Researcher: The target is adenosylcobinamide kinase: MGKLIFITGGARSGKSSYAEKLAISLGGDILYIATSKPFDEEMKERVKKHRERRPKNWGTLEAYKDFDSKLLIETKGKSGVLLDCITNMVTNLIFEKLPSEENITTRDAEKVQKYVEDEIEKLIRVIENIDMPFIIVTNEVGMSLVPEYPLGRLFRDIAGFVNQMLAKKADEVYLCISGIPMKIK

The starting binder is: MSGKSLEELLLEVVEEVKEEGILSEEEAERNKKLVEFLRMFMDDDDDDTKEQAVRLFKKLLRNKFKPEDVFINMLVFFELIDMEALQN

Here is the predicted structure of the unmutated complex.
């Protein structure tokens, strides 16, 4: 069974750079999972440039859901997986199921959270069944004040639960601060 | 170089696009709340990063992207900036 490595940090913490260094250190072909779904053409082109900077032998899977059906196929011949990042995955899943960001009922929020949790459980199950290291990058979400923006509150709550789910399952957890990775599990 | 935070700059963009007649008062208020939420992905970013964020945000608002699409694209921007941050 492969090792799950969970990397978190704030903005500009070096978390993505550290994750990439870890993936490179595994050697071989890495599967990079790109969870972002930009709609702007300039941002699409910027994402493409970042893809082109990664080693040419790395595979890329553009997905934010259905990992239980995708990863067993896409990981064949790979030495490890790098998913960057959970924040975009959670955001895309929320928007897929949320009927309106303005009138979020308790029932709507519960349905969205359940949907996101189910997709995370699918990811966890497939990670447990692949035989290679799996590296996940996430954002450390804030705790001090509840956002007035309803989507912000929903996002913060769900992302927090997802980070706890993944950290609980992870074999190693790193907190990146100012470019310095600190192993906390 | 203005010394303004990225949050302040993005709030100014919302007002600018509203004054241009593109955003209604209600739409401007929603985008101001969105900017406050986006703060969690901001840092003490350099002027070049701030200029890029401002340009993208202004483009998204001027093209009347839905709030969820604005949010997604700004998150992608901040993710890419995180990837470009150097680690010694």
């Amino acid at each position: 069974m492969g090792k799950l490595i969970f990397i978190t940090g704030g903005a500009r913490s070096g978390k993505s750079s550290y994750a990439e260094k870890l993936a490179i250190s595994l050697g071989g072909d890495i599967l990079y999972i790109a969870t972002s779904k930009p709609f702007d053409e300039e941002m699409k082109e910027r994402v493409k440039k970042h893809r082109e900077r990664r080693p040419k032998n790395w595979g890329t899977l553009e997905a934010y859901k259905d990992f239980d059906s995708k990863l067993l196929i896409e990981t064949k011949g790979k030495s490890g997986v790098l998913l960057d990042c959970i924040t975009n995955m959670v955001t895309n899943l929320i928007f897929e199921k949320l009927p309106s960001e303005e009138n979020i009922t308790t029932r709507d929020a519960e349905k969205v959270q359940k949907y996101v949790e189910d997709e995370i459980e699918k990811l966890i199950r497939v990670i447990e069944n692949i035989d290679m290291p799996f590296i996940i990058v996430t954002n450390e979400v804030g705790m001090s004040l509840v956002p007035e923006y309803p989507l912000g509150r929903l996002f913060r709550d769900i992302a927090g639960f997802v980070n706890q789910m993944l950290a609980k399952k992870a074999d190693e957890v790193y907190l990146c601060i100012s470019g310095i990775p600190m192993k906390i599990k | 170089m203005s010394g303004k935070s990225l949050e302040e700059l993005l709030l100014e963009v919302v007002e600018e696009v509203k004054e241009e007649g593109i955003l209604s008062e209600e739409e401007a208020e929603r985008n101001k709340k969105l900017v406050e939420f986006l703060r969690m992905f901001m840092d003490d970013d350099d002027d070049d990063t701030k200029e890029q964020a401002v340009r993208l945000f202004k483009k998204l608002l001027r093209n009347k992207f839905k709030p969820e699409d604005v949010f997604i694209n700004m998150l992608v921007f901040f993710e890419l900036i995180d990837m470009e941050a150097l680690q010694n």

Modeller: All structures and binding effects discussed here are predictions, not measurements.

Researcher: Binder K59 forms salt bridges with target D40 and E42. What does K59N do?

Modeller: Expected binding is about the same, so K59 stays. Asparagine loses both bridges but hydrogen bonds to target D40, which may compensate.

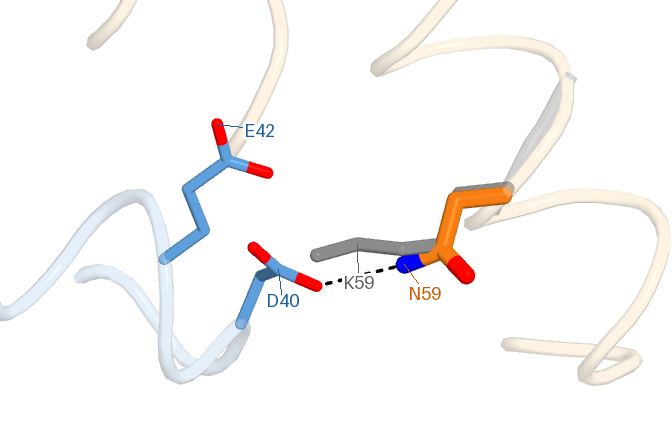
K59N beside target D40 and E42, with the old side chain gray, the new one orange and target residues blue. In every panel, a dashed line is a polar contact in that particular model; the text follows the consensus of the predictions, so the two can differ.

Researcher: What about R30A+F37L+Q52W? R30 pairs with target E102, F37 lies against target Y149, G152 and F155, and Q52 hydrogen bonds to target R46.

Modeller: Predicted binding hardly moves, and none is kept. A30 loses its contact, L37 retains target G152 and F155, and W52 spreads over target E42, M43 and R46. Gains may offset losses.

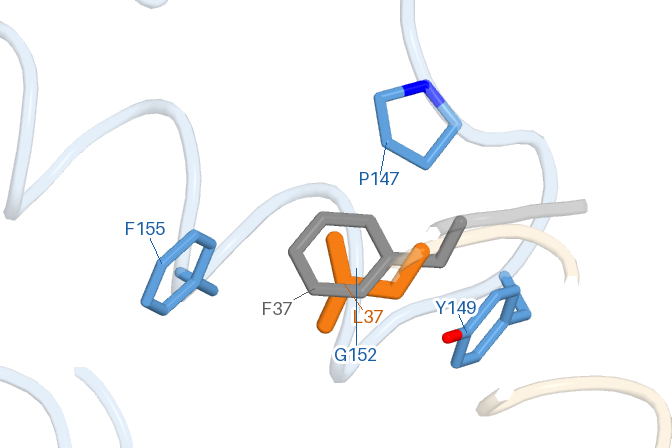
F37L with target P147, Y149, G152 and F155.

Researcher: E26 sits near a like charge, target E102. How does E26D fare?

Modeller: It is expected to bind about as well, so E26 remains. The shorter aspartate has no lasting target contact, suggesting that the repulsion costs little.

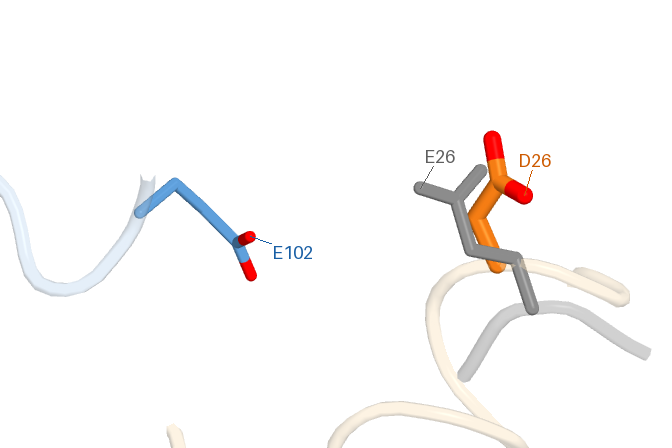
E26D with target E102.

Researcher: And F41Y+Q52R+A85R? F41 rests against target T87, N139 and F155, Q52 bonds to target R46, and A85 grazes target S17.

Modeller: This variant is expected to be a much weaker binder and is dropped. It cannot be placed reliably on the target, so its contacts are unknown. Tyrosine's hydroxyl might fit poorly at position 41, but either arginine could also be responsible.

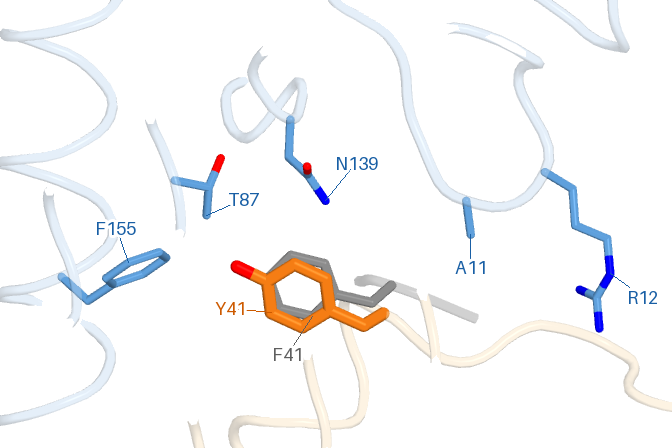
F41Y with target R12, T87, N139 and F155.

Researcher: F37R+E68S+D82Q changes F37 on the target's F155 patch, E68 against target F95, and D82, which pairs with target R12 and K15. What follows?

Modeller: A weaker binder is expected, so the starting design stands. R37 reaches target E101 but leaves F155, while S68 still touches target F95. Q82 hydrogen bonds to target K15 without either salt bridge. Lost hydrophobic contact and lost charge pairing are both plausible costs.

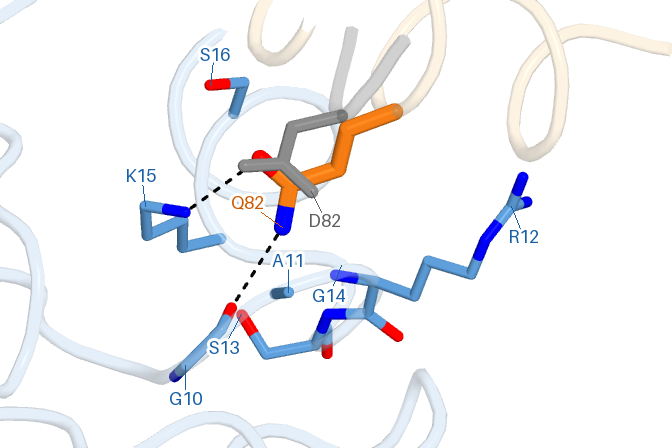
D82Q with target residues G10 through S16, including R12 and K15.

Researcher: What if F37K alone replaces the ring lying against target Y149, G152 and F155?

Modeller: The prediction is a far weaker binder, with no dependable bound arrangement, and F37 stays. Since the leucine variant holds up and the arginine variant does not, this patch probably prefers a hydrophobic side chain to a positive charge.

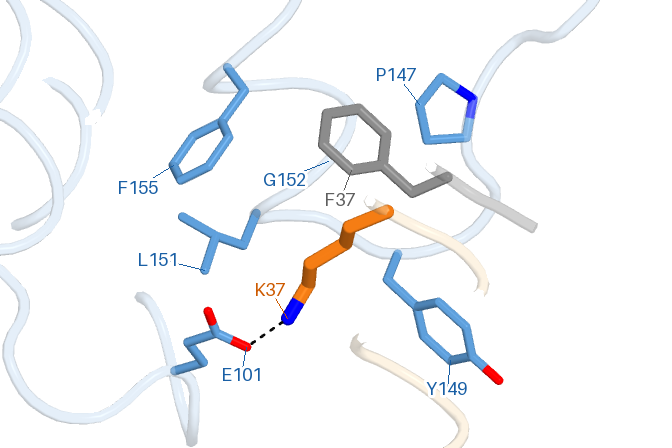
F37K with target Y149, L151, G152 and F155.

Researcher: V76 touches target S36 and P38. Does V76S matter?

Modeller: Expected binding is essentially unchanged, and valine is retained. Serine only brushes target S36, K37, M43 and N88, so close packing here seems dispensable.

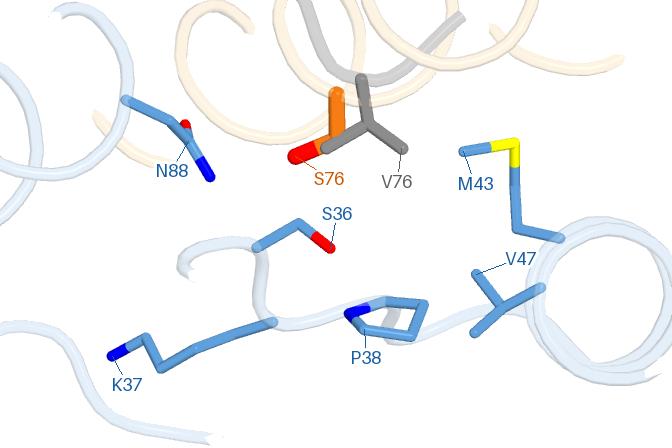
V76S with target S36, K37, P38 and M43.

Researcher: And Q52K, where glutamine hydrogen bonds to target R46?

Modeller: The variant is expected to be neither stronger nor weaker, and is not adopted. Lysine makes only glancing contact with target R46, suggesting that the hydrogen bond contributes little.

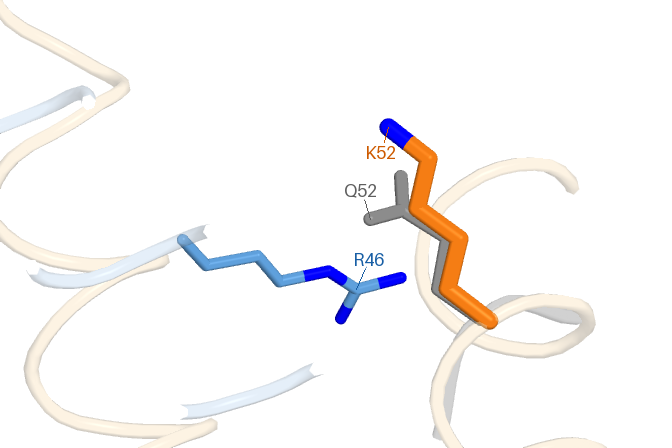
Q52K with target R46.

Researcher: Consider E36D+D69Q+E79Q. E36 has no stable contact and D69 touches target F39. E79 bonds to target N88 and the C85 backbone, close to the target's acidic D84.

Modeller: This is expected to be a stronger binder and becomes the best design so far. D36 hydrogen bonds to the backbone of target E148, and Q69 stays against target F39. Q79 hydrogen bonds to target D84 and N88. Swapping an acid for an amide plausibly turns repulsion into attraction, though no edit can be credited separately.

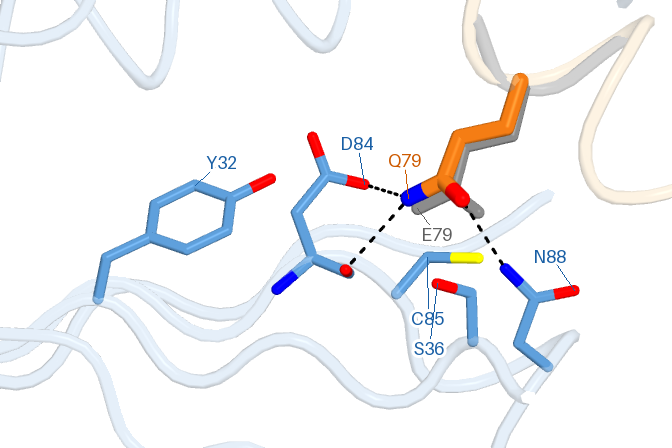
E79Q with target D84, C85 and N88.

Researcher: On that design, what does N73A+Q79E+E84R do? N73 bonds to the target backbone at F39 and D40, Q79 to target D84 and N88, and E84 to target R46 and H50.

Modeller: A much weaker binder is predicted, so all three are discarded. A73 touches target F39 but loses the hydrogen bonds, E79 again puts an acid beside target D84, and R84 finds no steady partner. Any of these polar changes could contribute.

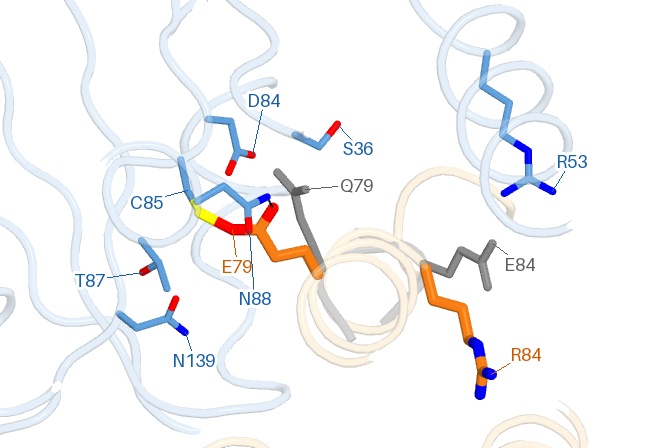
Q79E+E84R with target R53, D84, C85 and N88.

Researcher: How about D43E+Q69S+L86H? The old residues touch target R12, F39 and G179, respectively.

Modeller: Expected binding stays level, leaving the best design so far unchanged. E43 and S69 keep the same partners. H86 bonds to the backbone of target R12 and meets target S13, G14, S178 and G179. The contacts do not explain why this brings no gain.

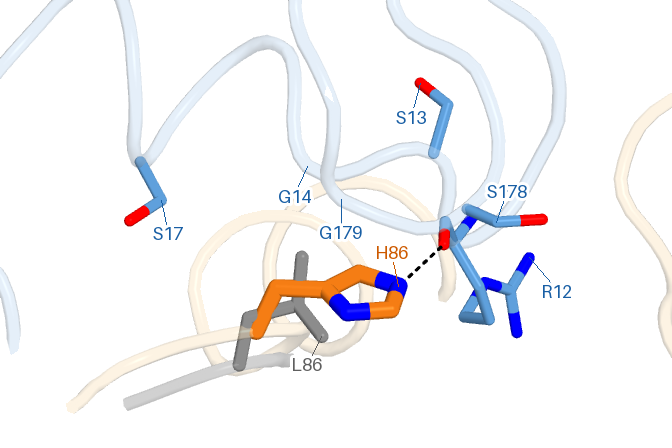
L86H with target R12, S13, G14, S178 and G179.

Researcher: F71 lies against target T91 and F95. What happens with F71I?

Modeller: It is expected to be a stronger binder, and is carried forward as the best design so far. I71 keeps only target F95. Elsewhere, binder D36 settles against target P147, E148 and Y149, while binder F37 leaves target Y149 and G152. The smaller hydrophobic side chain may let the binder seat itself better.

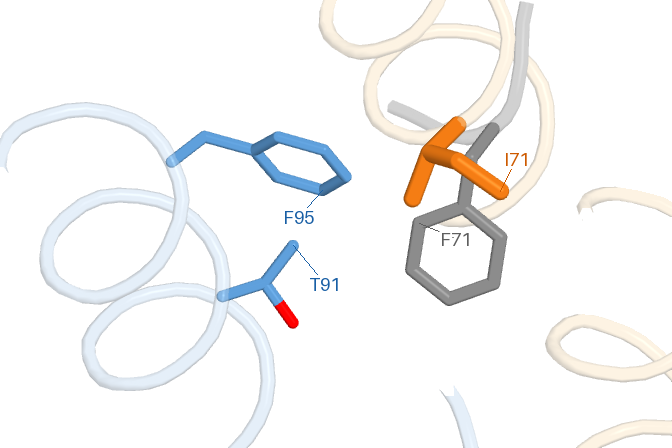
F71I with target T91 and F95.

Researcher: And M40Q+Q79M+A85L? M40 contacts target P147, G152, F155 and R156, Q79 bonds to target D84 and N88, and A85 has no regular partner.

Modeller: The set is expected to give a weaker binder and is left behind. Q40 retains only target P147 and F155, M79 loses the hydrogen bonds, and L85 touches target R12. Polarity on a hydrophobic patch, or its removal from a polar site, could explain the decline.

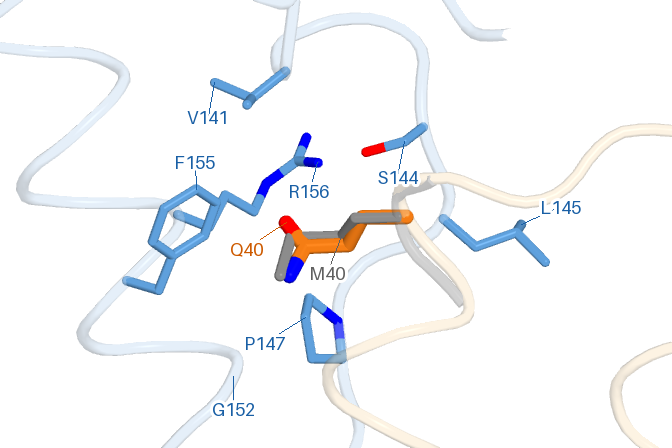
M40Q with target P147, G152, F155 and R156.

Researcher: In D36K+F65K+D82M, the old D36 bonds to the target backbone at E148 and Y149, F65 touches target F39, and D82 pairs with target K15. How does it compare?

Modeller: Expected binding is far weaker, so nothing is kept. Neither lysine holds a contact, and M82 lies against target A11 and R12 without a salt bridge. The cost may be spread over all three sites.

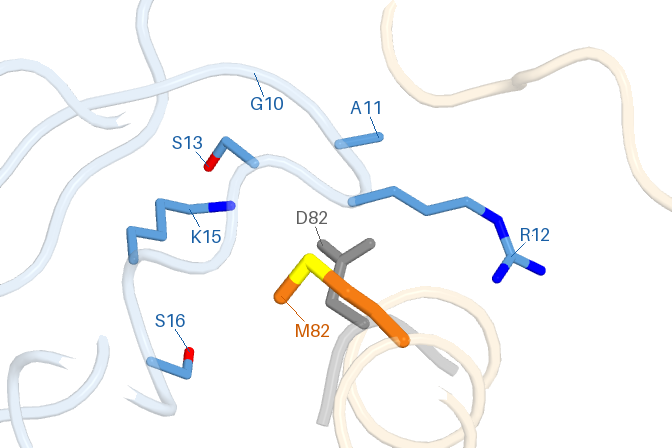
D82M with target A11, R12 and K15.

Researcher: What of M40Y+E68L+I71Y? M40 sits on the patch around target F155, while E68 and I71 both touch target F95.

Modeller: That variant is expected to be a much weaker binder and is set aside. Yet Y40 contacts target V141, S144, P147, F155 and R156, L68 keeps target F95, and Y71 meets target T91 and F95. The contacts offer no clear explanation, although a penalty for bulk at position 71 would agree with F71I.

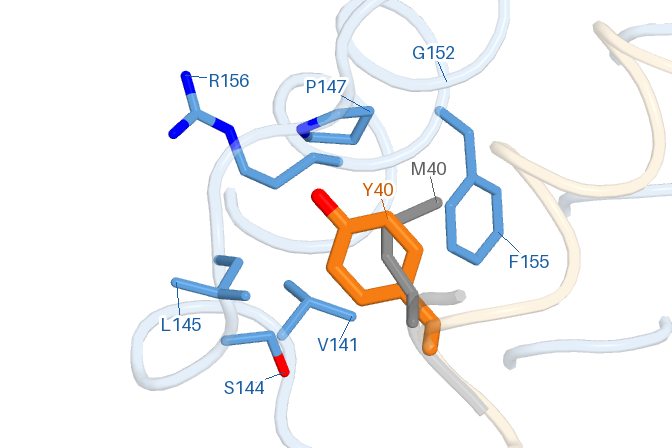
M40Y with target V141, S144, P147, F155 and R156.

Researcher: And F37K+R39L+Q69E? F37 now touches target L151 and F155, R39 meets target L145 and the V146 backbone, and Q69 touches target F39.

Modeller: A far weaker binder is expected, and the edits are dropped. The binder shifts, K37 and L39 lack steady contacts, and E69 moves to target F95. F37K is a likely contributor, given its effect alone.

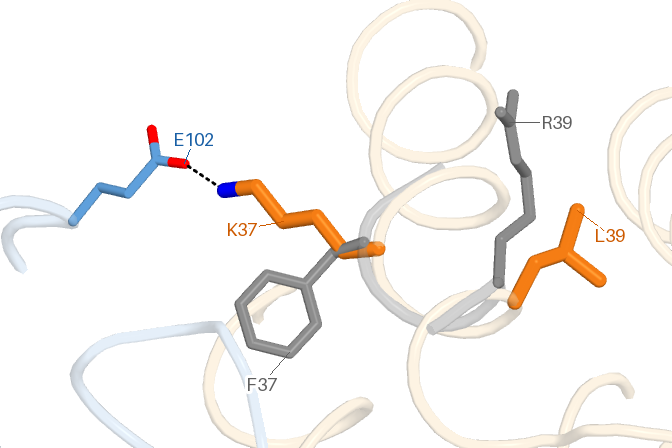
F37K+R39L with target E102, the earlier binder superimposed on the variant's pose.

Researcher: What does D36K+P67N+E84S do? D36 lies along target P147 to Y149, P67 touches target E101, and E84 bonds to target R46 and H50.

Modeller: It is expected to be a much weaker binder and is not retained. No trustworthy placement emerges, so contacts cannot explain it. Losing either acid may matter, since other variants replacing binder D36 or E84 also fare poorly, but neither loss is isolated.

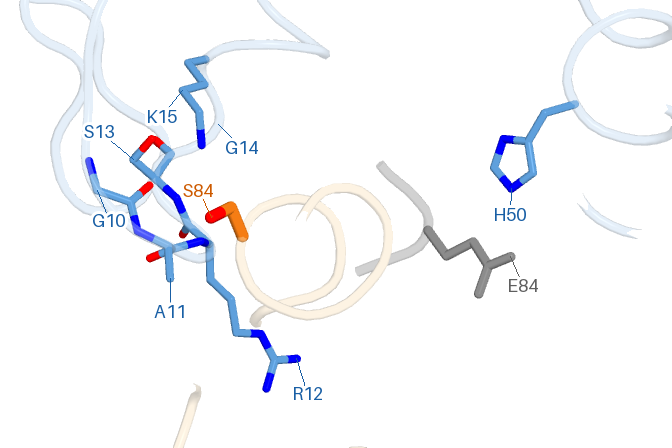
E84S with target R12, K15 and H50, the variant superimposed on the earlier design's pose.

Researcher: Which design is best overall?

Modeller: The one carrying E36D+D69Q+F71I+E79Q. It is expected to be a much stronger binder than the start, and its interface is predicted with confidence: MSGKSLEELLLEVVEEVKEEGILSEEEAERNKKLVDFLRMFMDDDDDDTKEQAVRLFKKLLRNKFKPEQVIINMLVFFQLIDMEALQN

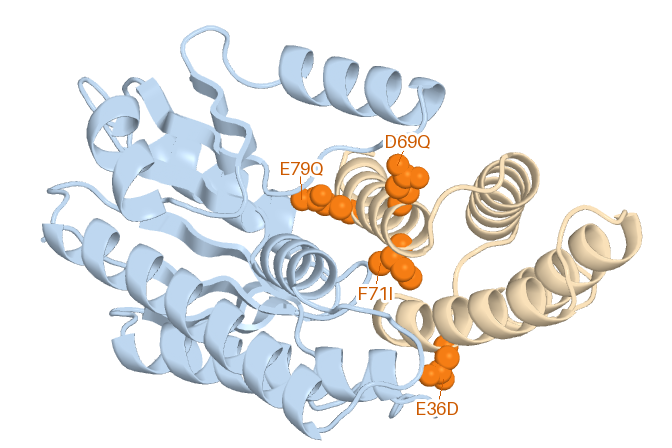
The final complex, with the target pale blue, the binder pale orange and side chains that differ from the start as orange spheres.

Researcher: What does this target want from a binder?

Modeller: The predictions favor hydrophobic side chains at binder positions 37, 40 and 41, around target F155, and isoleucine over an aromatic ring at 71, against target F95. Single edits support this at 37 and 71; the rest is inferred from combined edits.

With that same caution, they favor a neutral amide at binder position 79 beside target D84, acids at 82 and 84 facing target K15 and R46, and binder D36 and N73 bonding to the backbone of target loops. Binder positions 26, 52, 59 and 76 each tolerate a substitution without predicted benefit.

The predictions argue most clearly against lysine at 37, and more tentatively against an acid at 79, added bulk at 71, or removing the acids at 36, 82 and 84.